# Mutating a nanobody against YjbR

The target is the YjbR protein from Actinopolymorpha, possibly a single domain of it: MTAEAPPSDDRQREELIESARIALKSAGYRSHPRVGMAGKQYGIEIPYPSLPEISVVLRCDRWDGRWVFRQTGCRPVADADDLETLIAWVKELVEPPYGIQP

The starting binder is a nanobody, numbered sequentially along its chain, as is the target: EVQLVESGGGVVQPGGSLRLSCAASGFTSRYNVMYWYRQAAGIERELIASISSSGTTNYADSVKGRFTISRDNSENTMYLQMNSLRAEDTGLYYCVKKDFVVENGVILGPSIHWGQGTLVTVSS

Predicted structure:
């Protein structure tokens, strides 16, 4: 039995980005697709709520044979289909510090 | 190294007022958010107010209308004006600062710093 070829990388990436943006919206976080050359989506931009001049940009990249979200030059924050981990990471980044008592 | 020094705590009667200050020294970024947390004995810390470097503020429901957060970016200092104090406002008040460096959508931070706290006691 021969495995079928997957959809193109561009199609896979677009679908993963759209799924992540839907989940982020449902969790209360605004996001925008980031579009590169040739008009193709490459990532997600998530504005910081109290500092609208600041956004985190997560690329949807291949990493060790799997799709992930990561900042440029950084290790992945989540597998691209692991929306719970993605949302938890965004929550930790943009929400007030949790803090440890001194 | 970033240091945060709170001051202005003390003992007051219910209905009284206090003004807390938090002076930050050391490295600071153009983009940051400062926070006041408080903690009573045996209770988890509560975020009570925040103010961003752009001036956006937020308050916990428990303090809205009674507390006012402000900042002076030229002095790298944050303030909390506390009016109509109640016994339940008693606790250790912490200043917290979250600094960002952002280049082309890459966050090089945040770094988070906590002060040692200043004690507020509201009692008859």
């Amino acid at each position: 039995m021969t495995a079928e070829a997957p959809p193109s990388d561009d199609r896979q990436r677009e679908e993963l980005i759209e799924s992540a943006r839907i989940a982020l919206k449902s969790a209360g976080y605004r996001s925008h697709p980031r579009v590169g050359m040739a008009g193709k989506q490459y990532g997600i931009e998530i504005p910081y709520p109290s500092l609208p001049e600041i956004s985190v940009v997560l690329r949807c990249d291949r990493w060790d044979g799997r799709w992930v979200f990561r900042q440029t030059g950084c290790r992945p924050v989540a597998d691209a289909d692991d929306l719970e981990t993605l949302i938890a990471w965004v929550k930790e980044l943009v929400e007030p510090p949790y803090g440890i008592q001194p | 190294e970033v240091q945060l020094v709170e001051s202005g705590g003390g003992v007051v009667q219910p209905g009284g007022s206090l003004r807390l200050s938090c002076a930050a020294s050391g490295f600071t970024s153009r983009y940051n958010v400062m926070y006041w947390y408080r903690q009573a004995a045996g209770i988890e810390r509560e975020l009570i107010a925040s103010i961003s470097s752009s001036g956006t503020t937020n308050y916990a429901d428990s303090v809205k209308g009674r507390f006012t957060i402000s900042r002076d970016n030229s002095e790298n200092t944050m303030y909390l004006q506390m009016n109509s104090l109640r016994a339940e406002d008693t606790g250790l008040y912490y200043c917290v600062k979250k600094d960002f460096v952002v280049e082309n959508g890459v966050i090089l931070g945040p770094s988070i710093h906590w002060g040692q706290g200043t004690l507020v006691t509201v009692s008859s």

All structures and binding outcomes described here are computed predictions, not measurements.

## CDR2 and the target loop around Ser50

The first variant carries Thr56→Asp in the binder's CDR2, where the threonine rests against target Ser50. Applied to the starting design, it yields a far looser predicted binder, with no reliable placement on the target. A likely reason is that a charged carboxylate is costly to shield from water and a poor substitute for threonine's packing. The starting design remains the current lead.

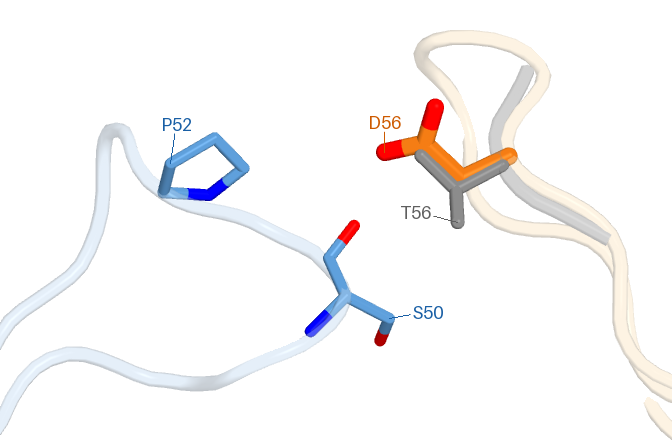
Thr56→Asp laid onto the earlier design's pose near target Ser50 and Pro52, with the old side chain gray, the new one orange and target residues blue. Only one of the repeated predictions is pictured each time, with dashes for its possible hydrogen bonds; the description keeps to bonds found in a majority of the models.

Binder Ser52 hydrogen-bonds to the backbone of target Ser50 and lies against both that residue and target Leu51. The Ser52→Trp change seems to hurt predicted binding. Tryptophan touches the same residues but loses the hydrogen bond. Binder Tyr31 picks up target Leu51, while binder Thr56, Lys98 and Phe100 lose their links to target Ser50, Tyr48 and Leu51, respectively. The large ring probably shifts the fit of its neighbors.

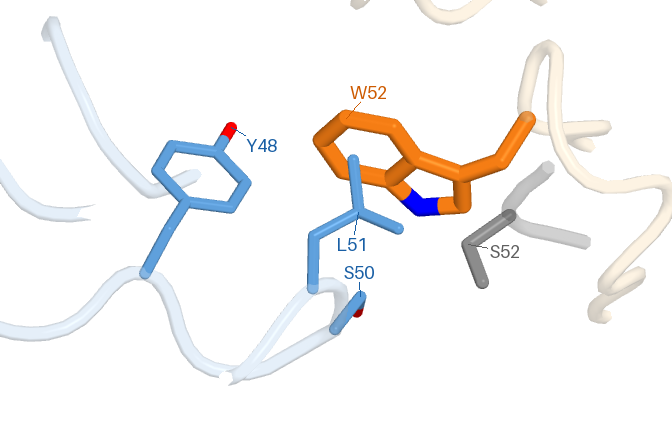
Ser52→Trp, with target Tyr48, Ser50 and Leu51.

Ser52→Lys replaces the same hydrogen-bonding serine with a long, positively charged side chain. In silico, this should lower affinity sharply. No dependable bound structure emerges, so the cause is an inference: a site that suits a short hydroxyl close to the target backbone may accommodate neither the length nor the charge.

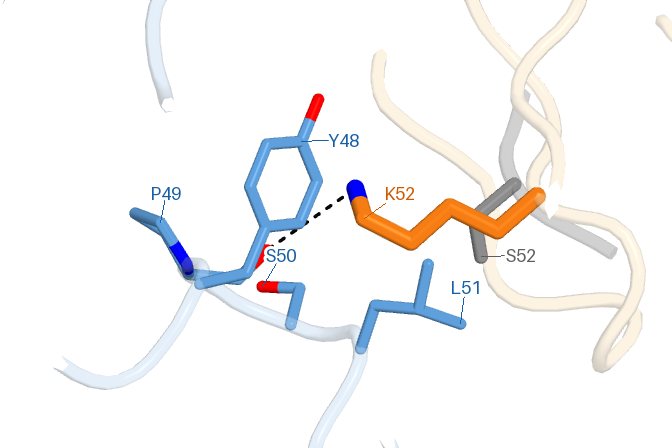
Ser52→Lys beside the target loop from Tyr48 to Leu51.

## CDR1 and CDR3 near target Tyr48 and Pro97

Tyr35→Asp alters a CDR1 residue that lies against target Pro96 and Pro97. The result is a much looser binder in the prediction, and its position on the target is uncertain. Proline rings pair well with aromatic faces, and a small, charged aspartate presumably offers them no comparable surface.

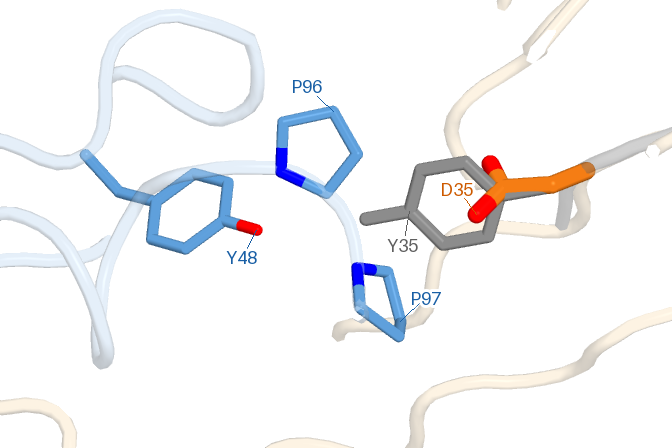
Tyr35→Asp laid onto the earlier design's pose, with target Tyr48, Pro96 and Pro97.

In CDR3, binder Lys98 hydrogen-bonds to target Tyr48 and to the backbone of target Leu93 and Glu95. The Lys98→Val change appears to weaken modelled binding. Valine sits against target Pro97 but makes none of those bonds. Lysine's ammonium group can donate to several oxygen atoms at once, and a short hydrophobic contact apparently cannot make up for it.

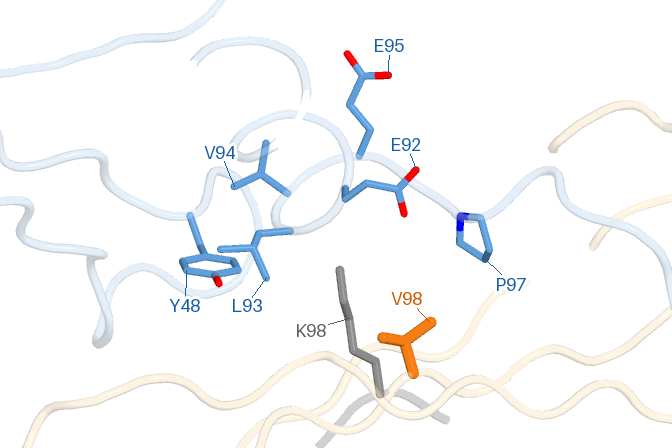
Lys98→Val, with target Tyr48, Leu93, Glu95 and Pro97.

Phe100→Pro removes a CDR3 ring that nestles among target Tyr48, Leu51 and Ile54. By computation, affinity should fall steeply, and the complex cannot be modelled with confidence. Proline has little reach toward this hydrophobic patch. It also restricts the backbone and lacks an amide hydrogen, so it may distort the loop.

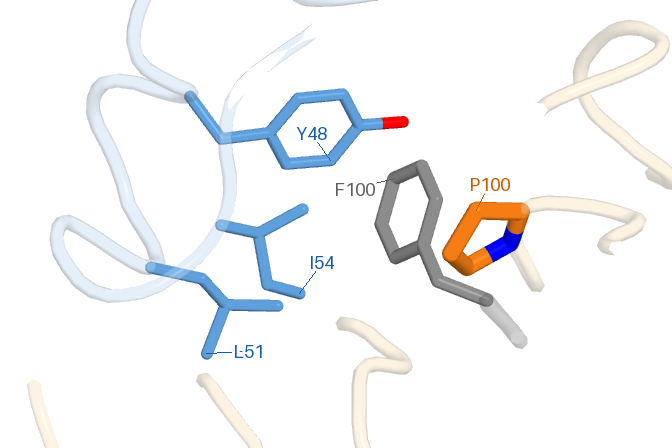
Phe100→Pro, with target Tyr48, Leu51 and Ile54.

Binder Val96, at the base of CDR3, only grazes target Pro97. Val96→Met yields a looser predicted binder. Methionine does settle against target Pro97, but binder Tyr35 loses its own contact with that proline. The longer side chain seems to compete with the tyrosine, so the new contact may come at the price of a better one.

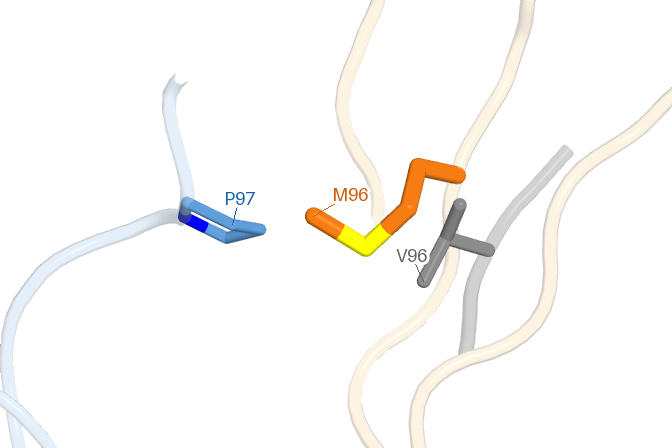
Val96→Met next to target Pro97.

## CDR2 beside target Leu51

Ser52→Arg returns to the binder serine that bonds to the backbone of target Ser50. This change seems to hurt badly in the prediction, which finds no convincing way to seat the binder. Arginine thus behaves like lysine, supporting the idea that long, positive side chains do not suit this spot.

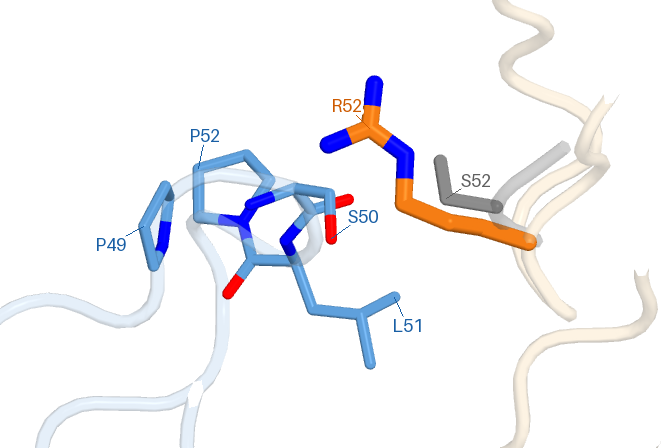
Ser52→Arg beside the target loop from Pro49 to Pro52.

The neighboring binder residue, Ser53, makes only glancing contact with target Leu51. In silico, Ser53→Met should lower affinity. The variant's bound arrangement is uncertain, and so faint an original contact does not explain the loss. The current lead is still the starting design.

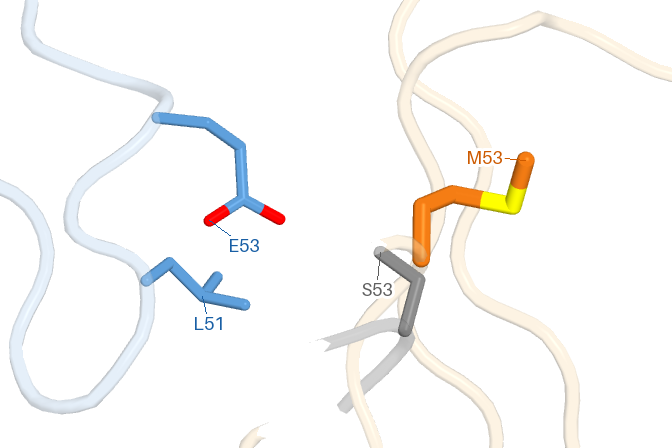
Ser53→Met, with target Leu51 and Glu53.

## The CDRs around target Leu51, Ile54 and Leu93

Ile107→Val shortens a CDR3 side chain that presses on target Ile54 and Val56, at a residue that also makes a backbone hydrogen bond to target Gln71. Applied to this binder, it yields tighter predicted binding, and the variant becomes the current lead. Valine keeps all of these interactions, so the contacts alone do not explain the gain. Perhaps a slightly smaller branched side chain sits more comfortably against the target strand.

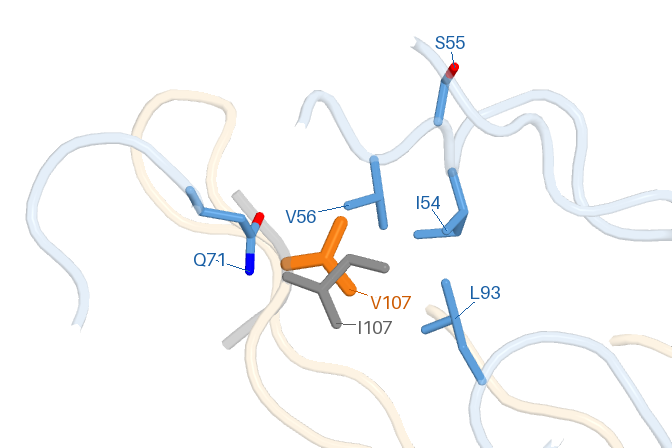
Ile107→Val, with target Ile54, Val56, Gln71 and Leu93.

In CDR1, binder Asn32 just brushes target Leu51. The Asn32→Ser change seems to do nothing to predicted binding and is not carried forward. Serine has the same marginal contact, which suggests that the asparagine's amide contributes little to the interface.

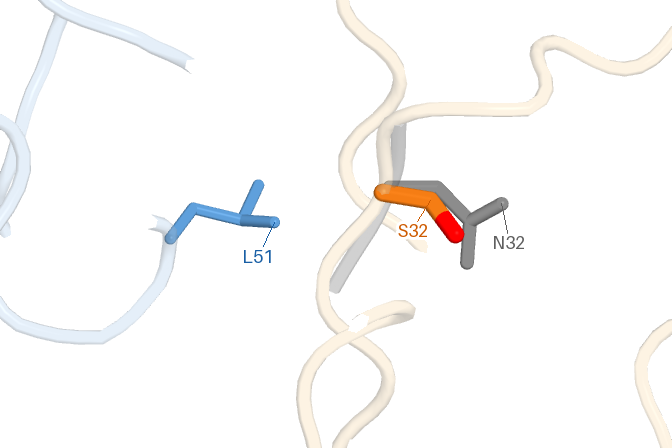
Asn32→Ser near target Leu51.

Asn32→Trp puts a much larger residue at the same lightly touching position. In silico, it should leave affinity about where it is, and the current lead keeps its asparagine. Tryptophan also scarcely reaches target Leu51, although elsewhere binder Pro110 comes against target Leu93. Since both a small and a large replacement are tolerated, this side chain probably points mostly away from the target.

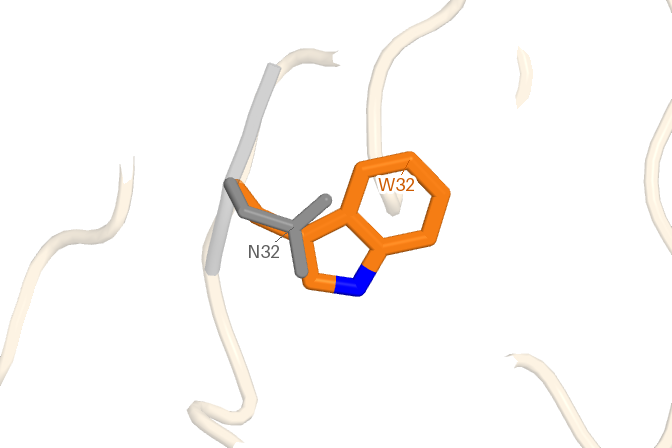
Asn32→Trp, with no target residue close enough to be drawn.

Ser52→Phe exchanges the CDR2 hydroxyl at target Ser50 and Leu51 for a nonpolar ring. It yields a looser modelled binder than the current lead. Phenylalanine still touches both residues, but the hydrogen bond to the target backbone disappears, and binder Val33 loses target Leu51. As with tryptophan, aromatic packing seems a poor trade for a small polar group, though a less damaging one than lysine or arginine.

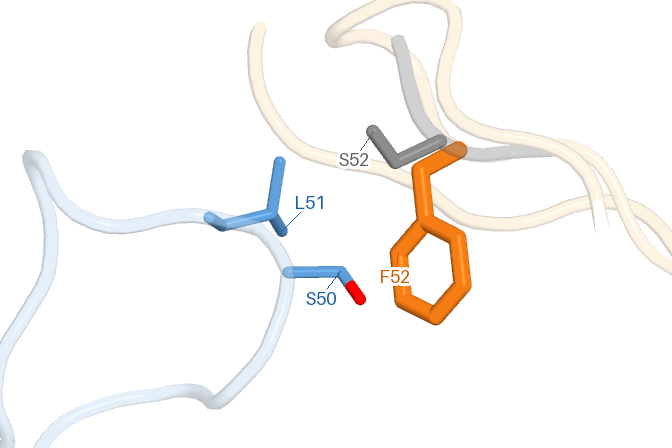
Ser52→Phe, with target Ser50 and Leu51.

Lys98→Tyr replaces the binder lysine that links target Tyr48 with the backbone of target Leu93 and Glu95. The change seems to hurt predicted binding severely, leaving no trustworthy picture of the complex. Tyrosine can form hydrogen bonds, but a hydroxyl on a rigid ring is unlikely to reproduce the lysine's network. Together with the valine result, this points to a need for a flexible, positively charged donor.

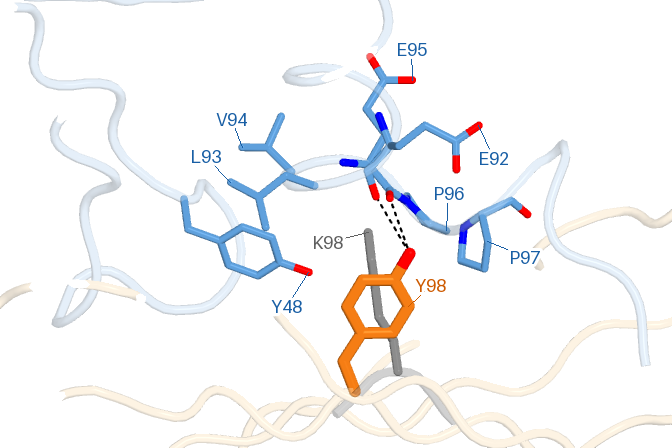
Lys98→Tyr, with target Tyr48 and the target stretch from Glu92 to Pro97.

## CDR3 along the target strand at Ser55

Binder Val106 leans on target Gln71, and Val106→Ile extends it by one carbon. By computation, this should not appreciably alter affinity, and the current lead stays as it is. Isoleucine only skims target Gln71, Thr72 and Cys74. The extra carbon apparently finds no pocket to fill.

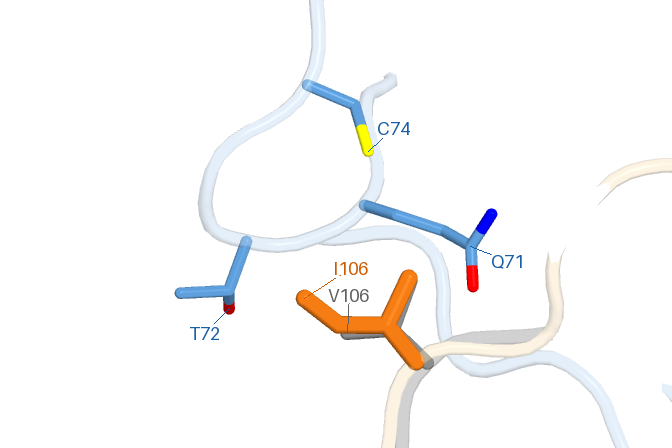
Val106→Ile, with target Gln71, Thr72 and Cys74.

Val107→Phe enlarges the binder residue that sits on target Ile54 and Val56 and bonds through its backbone to target Gln71. The mutation yields a looser predicted binder. Phenylalanine keeps that bond and the contact with target Val56, but trades target Ile54 for Leu93. Binder Lys98 also loses its hydrogen bond to target Tyr48, and binder Val106 slips off target Gln71. The ring is probably too bulky, consistent with valine outperforming isoleucine here.

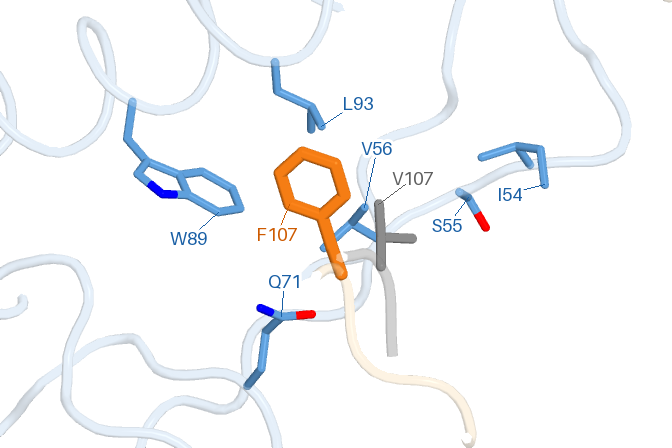
Val107→Phe, with target Ile54, Val56, Gln71 and Leu93.

Binder Gly109 has no consistent contact with the target. The Gly109→Trp change seems to help predicted binding, and it joins Val107 in the current lead. Tryptophan makes no lasting contact either, but others shift. Binder Arg45 gains a hydrogen bond to the backbone of target Gly99, and binder Phe100 and Val102 close onto target Ile54. Meanwhile, binder Val33 leaves target Tyr48 and Leu51, and binder Val106 leaves target Gln71. The benefit is probably indirect, perhaps through a stiffer or reshaped CDR3.

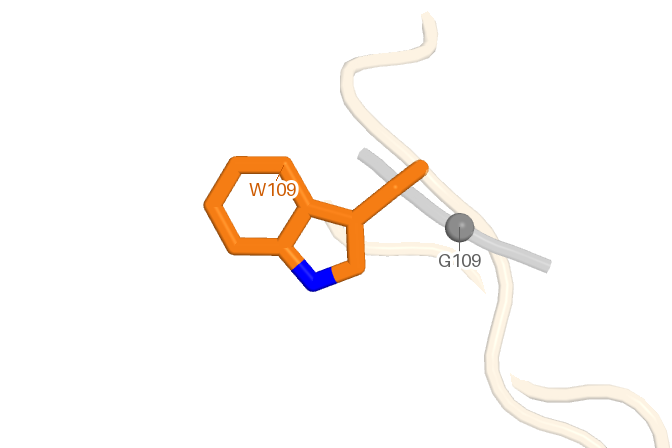
Gly109→Trp, with no target residue near enough to be shown.

Gly105→Val adds a side chain to a binder residue whose backbone hydrogen-bonds to that of target Ser55. In silico, it should lower affinity greatly, and it is not kept. The hydrogen bond survives, binder Val33 regains target Leu51, and binder Trp109 reaches target Trp89 and Leu93, so the contacts do not account for the drop. One possibility is that the loop needs a backbone shape that is easy for glycine and strained for valine.

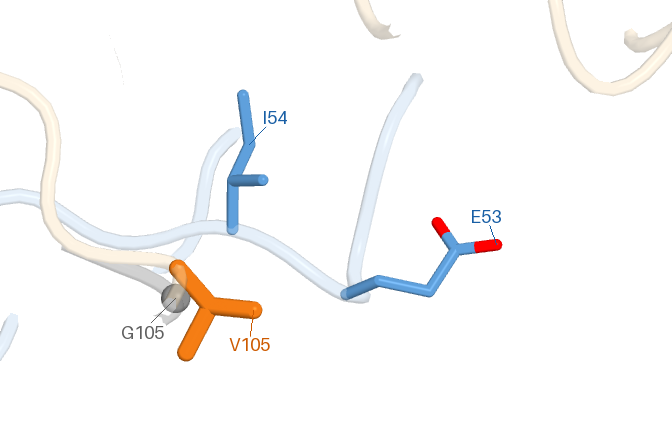
Gly105→Val near target Glu53 and Ile54.

Phe100→Leu swaps the binder's aromatic ring on target Tyr48, Leu51 and Ile54 for a smaller, branched hydrocarbon. It yields a tighter predicted binder, which becomes the current lead. Leucine retains only target Tyr48, while binder Val107 gains contact with target Leu93. The reduced bulk may let CDR3 settle more closely, and unlike proline, leucine keeps both hydrophobic reach and an ordinary backbone.

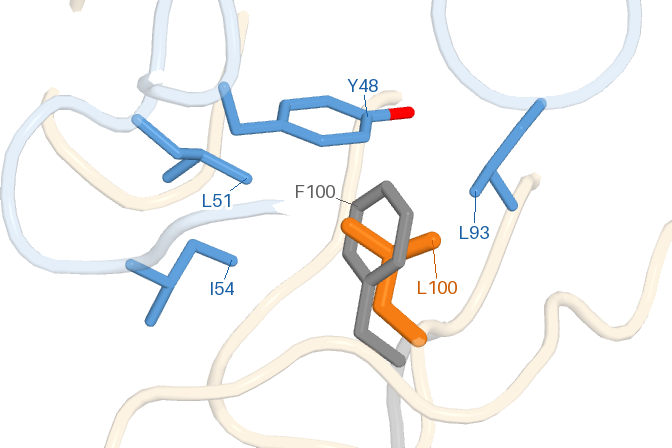
Phe100→Leu, with target Tyr48, Leu51, Ile54 and Leu93.

## The interface as a whole

The best design overall combines Ile107→Val, Gly109→Trp and Phe100→Leu, all in CDR3. It is predicted to bind far better than the starting design, and its interface is modelled with confidence.

Its sequence is: EVQLVESGGGVVQPGGSLRLSCAASGFTSRYNVMYWYRQAAGIERELIASISSSGTTNYADSVKGRFTISRDNSENTMYLQMNSLRAEDTGLYYCVKKDLVVENGVVLWPSIHWGQGTLVTVSS

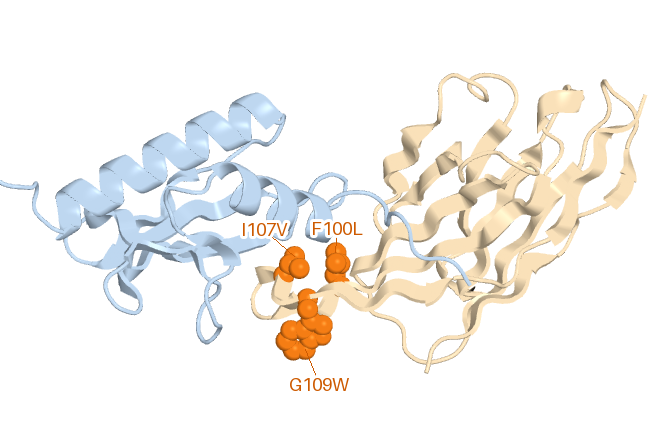
The whole final complex, with the target pale blue, the binder pale orange and the side chains that differ from the start as orange spheres.

The predictions favor a CDR3 that lies along the target strand, with binder Gly105 and Val107 bonding backbone to backbone with target Ser55. They favor moderately sized aliphatic side chains nearby: valine at binder position 107, against target Ile54, Val56 and Leu93, and leucine at binder position 100, against target Tyr48. Tryptophan is preferred to glycine at binder position 109, even without a steady contact of its own.

Around this segment, the predictions favor keeping binder Lys98 to bond with target Tyr48 and the backbone of target Leu93 and Glu95, and the aromatic binder Tyr35 to cover target Pro96 and Pro97. At target Ser50, they favor the small, neutral hydroxyl side chains of binder Ser52 and Thr56. Binder positions 32 and 106 tolerate the replacements tried but gain nothing from them.

On the binder, the predictions argue against bulk or positive charge at position 52, aspartate at 35 or 56, methionine at 53 or 96, and a large ring at 107. They also disfavor giving up the lysine at 98 or restricting the CDR3 backbone with proline at 100 or valine at 105.